Side-chain replacements in a minibinder against a PadR family regulator

The target, a PadR family transcriptional regulator from Actinomycetes, had the sequence MPVNSLPAEWLRGTLSLCVLGLLSEGDSYGYAITERLEEAGLGVIKGGTLYPLLARLESQQLVEPVWRSGQGPDRKYLHLTDAGRSELTDLRSRWKRFASTVDSLAHGRTKDDHGG

The starting design, a 63-residue minibinder, had the sequence SRLRERILRVFRRLSPAAAEDIDEIEAALKADGFSPEVIEDVLWQKAKDSPFSIEEFLRLLAQ

The two are predicted to dock like this:
Amino acid sequence: MPVNSLPAEWLRGTLSLCVLGLLSEGDSYGYAITERLEEAGLGVIKGGTLYPLLARLESQQLVEPVWRSGQGPDRKYLHLTDAGRSELTDLRSRWKRFASTVDSLAHGRTKDDHGG
Amino acid sequence: SRLRERILRVFRRLSPAAAEDIDEIEAALKADGFSPEVIEDVLWQKAKDSPFSIEEFLRLLAQ
């Protein structure tokens, strides 16, 4: 289970991966994303952190807006693009290798598993 | 529209520095009882635009 707090540097370095992962489950919007992140134990993500990140992901064409109309005010949802899905797949794989490496170094291991 | 005028009223109360701060904008809109949907639309547009054009955003919202 996630703990209540993380080093701020860790959150800043991983937040986009988490957001892309959430969007792979379906289209969403900012407040729904922050709710999911808080439920996962990443703490309260302020709008001043979230919305610039979402704008960057959109500018990189990893996510795109989807507008709903004809039933009241339009609402902007974010959709993970095909490029975003490919990036997420690559990032998941690289994260696994990175996390394993960090964990190994943090424990001060003296032996390599099968030479790497 | 009535939504447009309510939003403009909030921005008129903000200092120039506060009007550039997404967290200050969010707090002010929450304090005035705007729906999460409307608040998010304003914050999203602010994050995409530099400089931010509140009049252009409100024109799109009126549709």
């Amino acid at each position: 289970m996630p703990v209540n707090s993380l080093p701020a540097e860790w959150l800043r370095g991983t937040l986009s991966l988490c957001v892309l992962g959430l969007l792979s489950e379906g289209d969403s919007y900012g407040y729904a994303i922050t709710e999911r992140l808080e439920e996962a134990g990443l703490g309260v993500i302020k709008g001043g952190t979230l919305y610039p990140l979402l704008a960057r992901l959109e500018s990189q064409q990893l996510v795109e807006p989807v507008w709903r109309s004809g039933q009241g005010p339009d609402r902007k949802y974010l959709h993970l693009t095909d490029a975003g899905r490919s990036e997420l797949t690559d990032l998941r794989s690289r994260w696994k290798r990175f996390a394993s490496t960090v964990d190994s170094l943090a424990h001060g291991r003296t032996k390599d598993d099968h030479g790497g | 529209s009535r939504l447009r005028e309510r939003i403009l009223r909030v921005f008129r109360r903000l200092s120039p520095a506060a009007a550039e701060d997404i967290d200050e904008i969010e707090a002010a809109l929450k304090a005035d009882g705007f729906s999460p949907e409307v608040i998010e639309d304003v914050l999203w547009q602010k994050a995409k635009d530099s400089p931010f054009s509140i009049e252009e955003f409100l024109r799109l919202l009126a549709q």

The site comprised the target's Y29, G30 and Y31, a stretch from K46 through G47 and G48 into the helix bearing Y51, P52, L54, A55 and E58, and the strand residues R75, K76 and L78. The binder met it with helices 3 and 4. All structures and outcomes here are computer predictions, not measurements. Each mutant was built on the working design, the best so far, and compared with it.

The first mutant was K46M+K48E, in binder helix 4. Binder K46 had no steady target contact, while K48 formed a salt bridge with the target's E58 and lay near its like-charged K76. The modelled interface improved, and both replacements were kept. M46 made no steady contact, and E48 now paired with K76 while lying near E58. Binder E26 also moved its hydrogen bond from the target's Y31 to the G47 backbone, and binder W44 lost contact with E58. K76 may be the better charge partner, but neither replacement was tested alone.

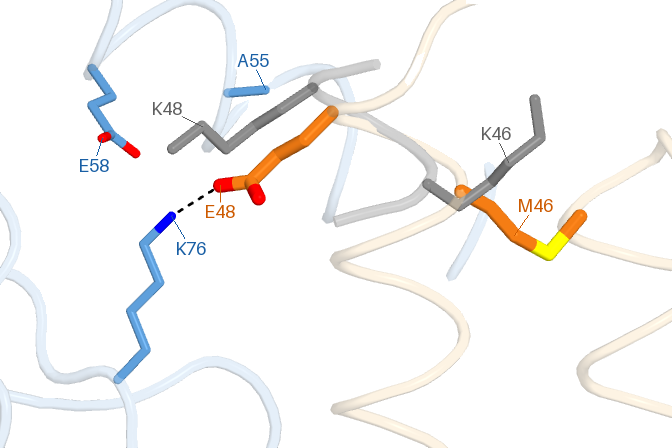
K46M+K48E near target A55, E58 and K76, with old side chains gray, new ones orange and target residues blue. These views use one predicted model apiece and draw its polar contacts as dashes; only those that persist from model to model count as bonds in the text.

D41E lengthened a helix 4 acid that formed a salt bridge with the target's R75. Predicted binding was essentially unchanged, and D41 stayed. E41 lost the bridge, but binder E26 and E40 gained contacts with target Y31, which may have compensated.

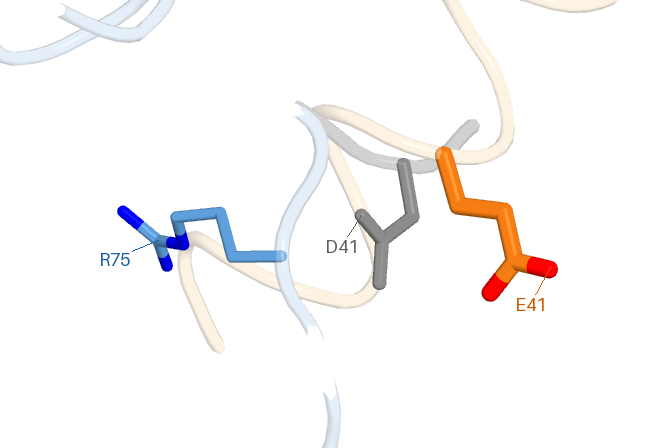
D41E beside target R75.

E26W+L43M replaced the helix 3 glutamate bonded to the target's G47 backbone and a helix 4 leucine resting on its Y51. The modelled interface deteriorated sharply. No reliable binding arrangement emerged. Tryptophan is much bulkier than glutamate and lacks its acceptor oxygens, though the methionine may have contributed too.

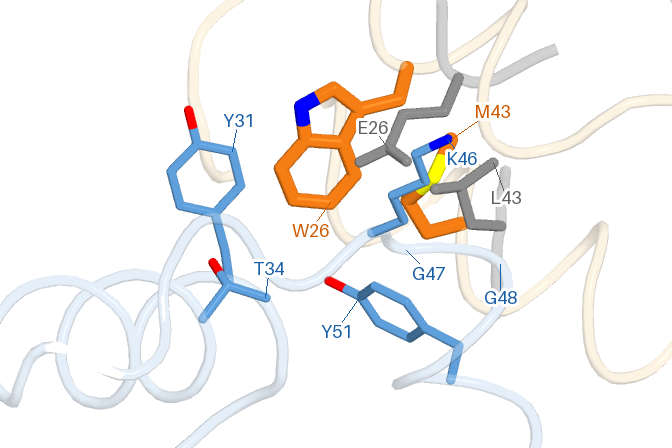
E26W+L43M with target Y31, K46, G47, G48 and Y51.

I22Q changed a helix 3 residue that lay against the target's G47, G48 and P52. This mutant ranked worse. Q22 still reached G48 and P52 but no longer G47. Glycine and proline offer a close, largely nonpolar surface, which a branched hydrocarbon probably covers better than an amide.

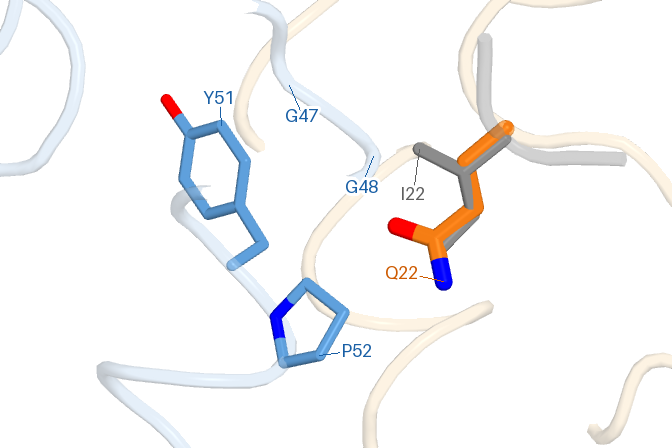
I22Q against target G47, G48, Y51 and P52.

L43F put an aromatic ring in place of the leucine touching target Y51. Predicted binding was much weaker, and the binder could not be placed with confidence. The space beside Y51 was probably too tight for the larger, rigid side chain.

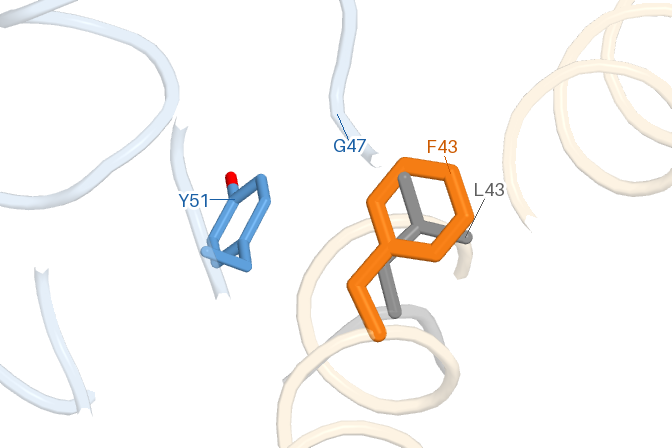
L43F beside target G47 and Y51.

E26Y+W44Q altered both the glutamate bonded to target G47 and the helix 4 tryptophan spread across target Y51, L54, A55, K76 and L78. The pair was computed to be strongly unfavorable and gave no dependable complex. Glutamine could hardly cover that broad, mostly nonpolar patch, but its effect cannot be separated from the tyrosine's.

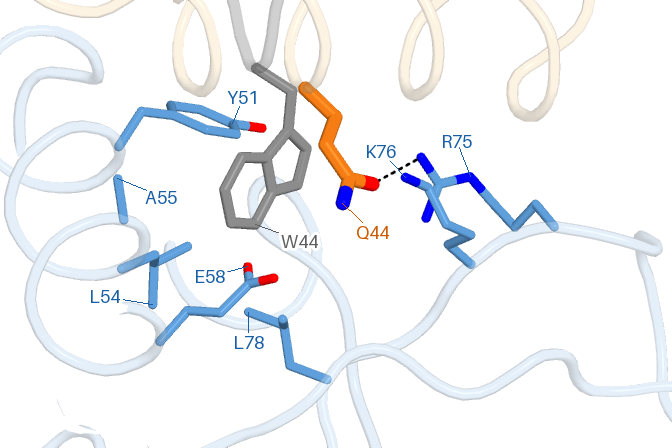
W44Q among target Y51, L54, A55, E58, K76 and L78.

E37L replaced a helix 4 glutamate that lay against the target's R75 and hydrogen-bonded to it through its own backbone. The modelled interaction got stronger, and this became the working design. L37 still touched R75 and also reached target Y29 and Y31. The glutamate had formed no salt bridge, so leucine apparently gave up little while gaining nonpolar contact with the tyrosine rings.

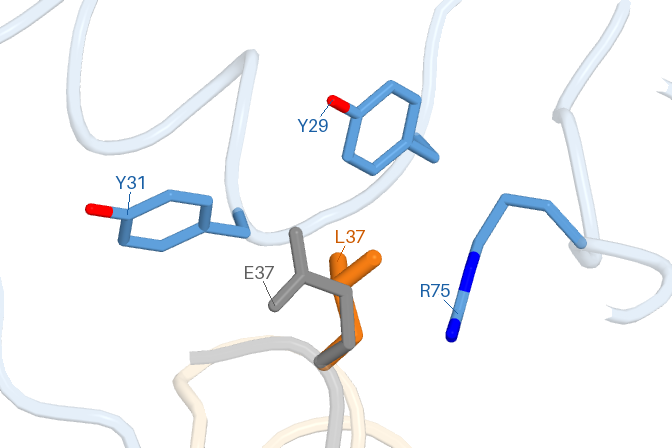
E37L with target Y29, Y31 and R75.

F34Q+A62P changed two binder loop residues, neither in steady contact with the target. The mutant ranked far worse. The new residues made no steady contact either, yet the binder sat differently. One possibility is that F34 supports the binder's own fold between helices 3 and 4.

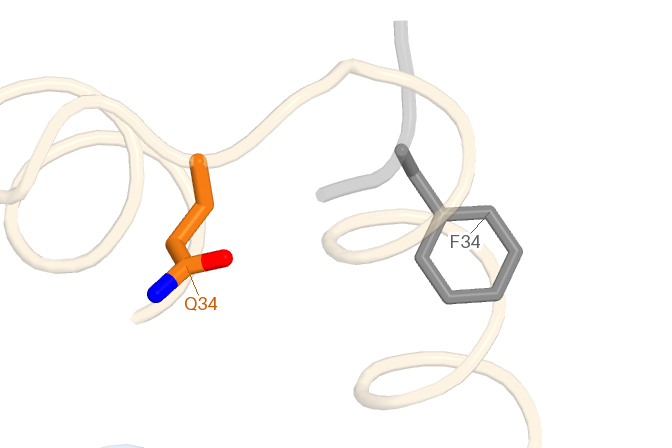
F34Q, with the old binder laid onto the new pose and no target residue close enough to draw.

D23H+D41E combined the earlier D41E with a change to a helix 3 aspartate that touched the target's K46 and hydrogen-bonded to its G48 backbone. Predicted binding was far weaker, with no convincing placement. Since D41E alone had been neutral in the previous working design, histidine is the likelier cause, perhaps being too large for that close backbone contact.

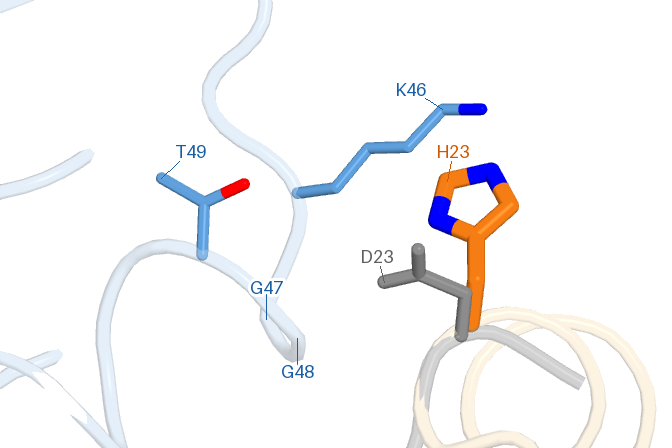
D23H near target K46, G47, G48 and T49, with the mutant laid onto the earlier design's pose.

E5R+A62P paired a charge reversal in helix 1 with the proline near the binder's end, both at positions without steady target contact. It ranked about the same and was not kept. Neither new residue engaged the target. Tolerance of proline here points to F34Q as the likely problem in F34Q+A62P.

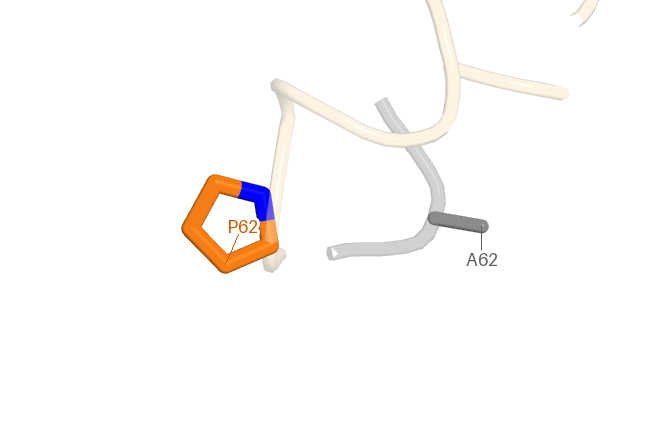
A62P, with the old binder laid onto the new pose and no target residue within drawing range.

E26N+P36N+L37E+E40W changed the G47 hydrogen bond partner, a proline on target Y31, the leucine among the tyrosines, and E40 in helix 4. E40 hydrogen-bonded to the target's G30 and Y31 backbone and to Y51, and formed a salt bridge with R75. The modelled interface deteriorated severely, leaving no trustworthy arrangement. Tryptophan could not reproduce that polar network, and L37E reversed an earlier gain, but the blame cannot be apportioned.

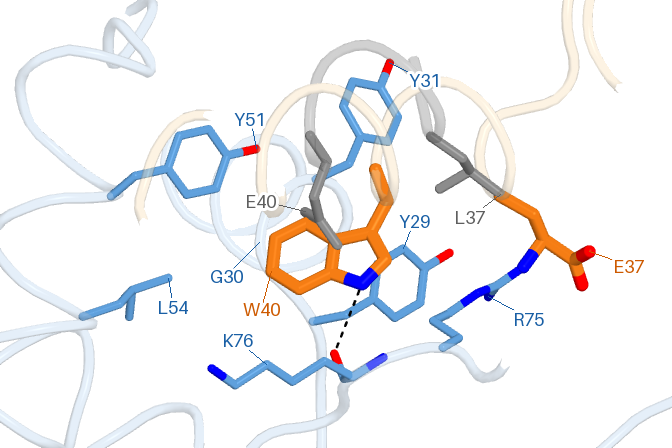
E40W and L37E with target Y29, G30, Y31, Y51 and R75.

E40H changed only the glutamate that linked target G30, Y31, Y51 and R75. The modelled interaction got much weaker. H40 touched Y29 and kept a hydrogen bond to Y51, but the backbone bonds and salt bridge disappeared, and binder L37 lost contact with Y31. A carboxylate seems to suit this spot because it can accept several hydrogen bonds while countering the arginine's charge.

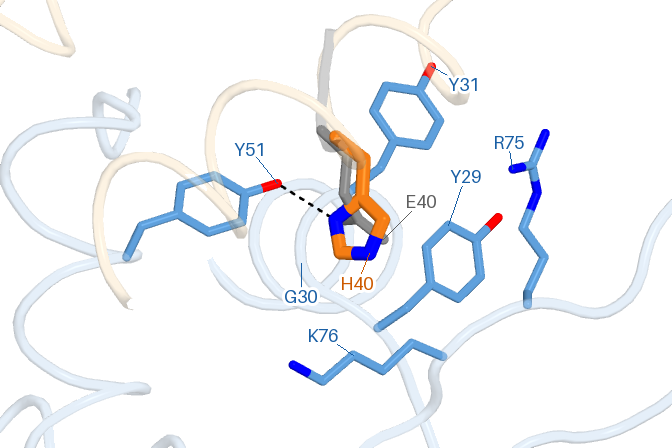
H40 in place of E40, among target Y29, G30, Y31, Y51 and R75.

D23V replaced the aspartate at target K46 and G48 with a nonpolar residue of similar size. It was computed to be highly unfavorable. V23 only grazed G48, and binder I22 lost G47. Binder E26 gained contacts with K46 and G47 and a bond to the G48 backbone, evidently without making up the loss. Together with the histidine mutant, this suggests a need for a short hydrogen bond acceptor, ideally acidic.

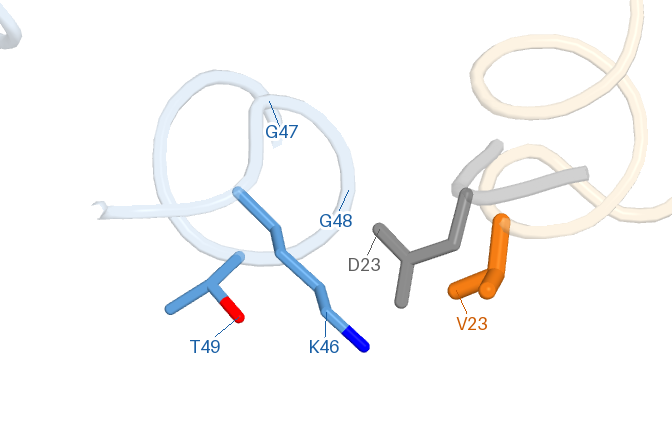
D23V near target K46, G47, G48 and T49.

I25V+S53D changed a helix 3 residue and a loop residue, neither steadily touching the target. The modelled interface was about as good as before, and the pair was set aside. Both new side chains also stayed clear of the target.

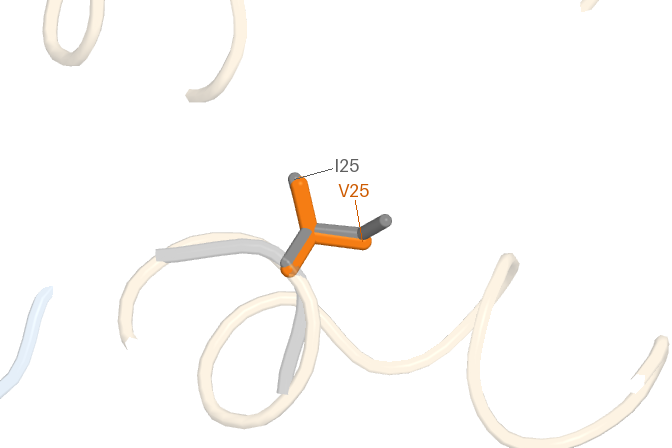
I25V, with no target residue near enough to show.

E26D+L37Y+L43M+E48T replaced the binder's partners for target G47, for Y29, Y31 and R75, for Y51, and for K76, respectively. Predicted binding was much weaker. D26 lost steady contact, presumably being too short, and Y37 touched only R75. M43 stayed on Y51, while T48 merely brushed A55 and made no bridge to K76. The bridge from binder D41 to R75 also vanished. Any of these losses could have contributed.

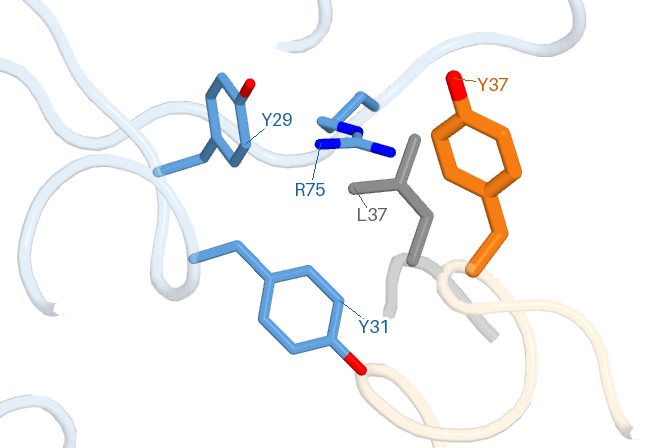
L37Y beside target Y29, Y31 and R75.

R12E reversed a helix 1 charge that had no steady target partner. The ranking hardly moved, and R12 stayed. E12 found no partner either, consistent with a position outside the interface.

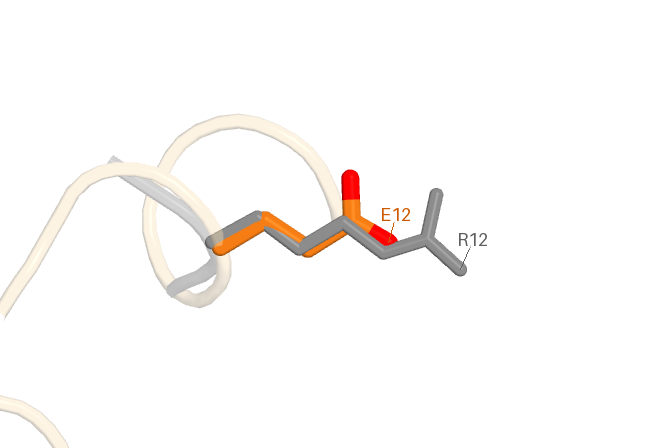
R12E, with no target residue close enough to draw.

E5R+I54V+L60S+A62P combined the earlier E5R+A62P with two replacements in helix 5, all at positions lacking steady target contact. The modelled interface improved, and all four were carried forward. None of the new residues engaged the target, so contacts do not explain the gain. The earlier pair had been neutral, which hints at an indirect effect of the helix 5 changes, alone or in combination with it.

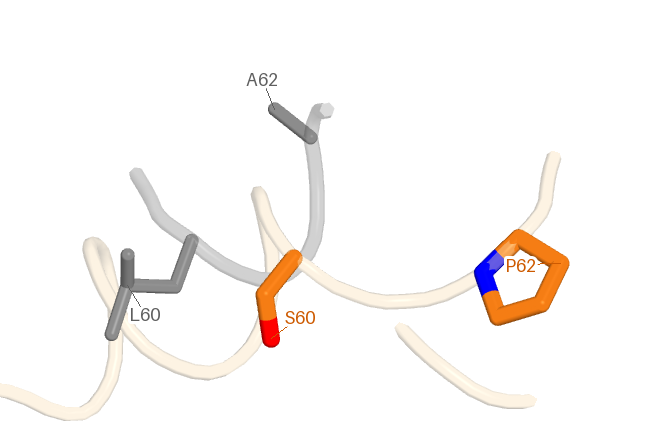
A62P and L60S, with the old binder laid onto the new pose and no target residue in range.

R13K+L37E+E40A+A47M changed a helix 1 arginine without steady contact, the leucine on target Y29 and Y31, the E40 network, and a helix 4 alanine lying against target Y51 and P52. It ranked far worse, and no credible complex was predicted. Losing the carboxylate could be enough, given E40H, though losing L37 and crowding position 47 may have added to it.

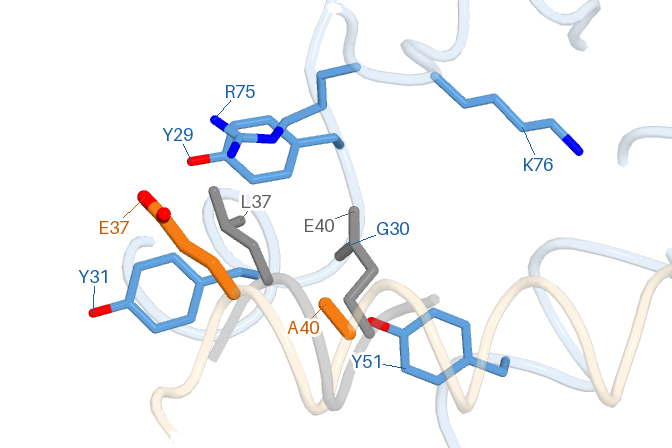
E40A and L37E with target Y29, G30, Y31, Y51 and R75.

I25V, now alone, trimmed the helix 3 isoleucine that made no steady target contact. Predicted binding stayed level, and I25 was retained. V25 likewise stayed off the target, and the binder seemed to tolerate the smaller side chain.

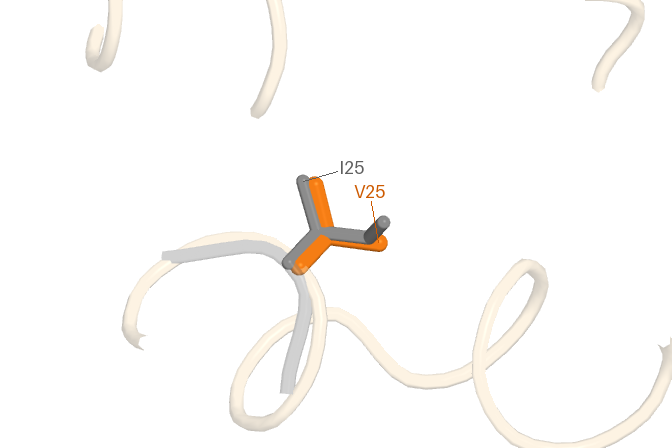
The single replacement I25V, with no target residue near enough to draw.

The best design overall carried E5R+E37L+K46M+K48E+I54V+L60S+A62P. It ranked far better than the start and had a confidently predicted interface. Its sequence was SRLRRRILRVFRRLSPAAAEDIDEIEAALKADGFSPLVIEDVLWQMAEDSPFSVEEFLRSLPQ

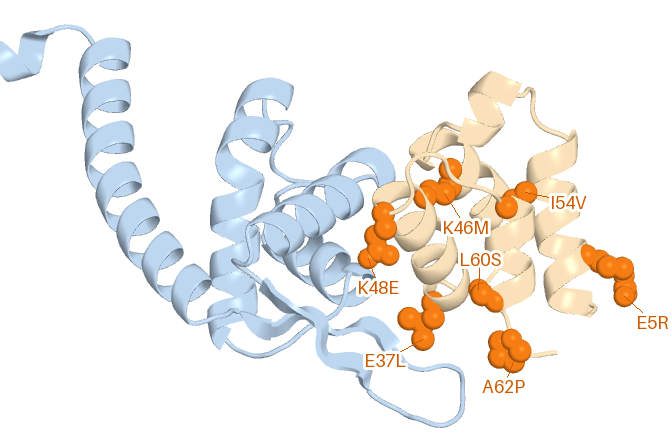
The final complex, with the target pale blue, the binder pale orange and side chains that differ from the start as orange spheres.

The predictions favor a binder that combines precisely placed acids with close nonpolar packing. The clearest polar needs are glutamate at binder position 40, meeting the target's G30 and Y31 backbone, Y51 and R75, and aspartate at 23, beside target K46 and G48. They also favor isoleucine at 22 over the target's glycines and P52, leucine at 37 against Y29 and Y31, and leucine rather than phenylalanine at 43 against Y51. Binder E26 at the G47 backbone, P36 on Y31, W44 on the patch around L54 and L78, A47 on Y51 and P52, and E48 near K76 look worth keeping, although they were changed only in combinations. The bridge from binder D41 to R75 appears more dispensable. The changes to avoid are stripping the carboxylates from 23 or 40, making 22 polar, adding a ring at 43, and probably disturbing F34, even though it makes no steady contact with the target.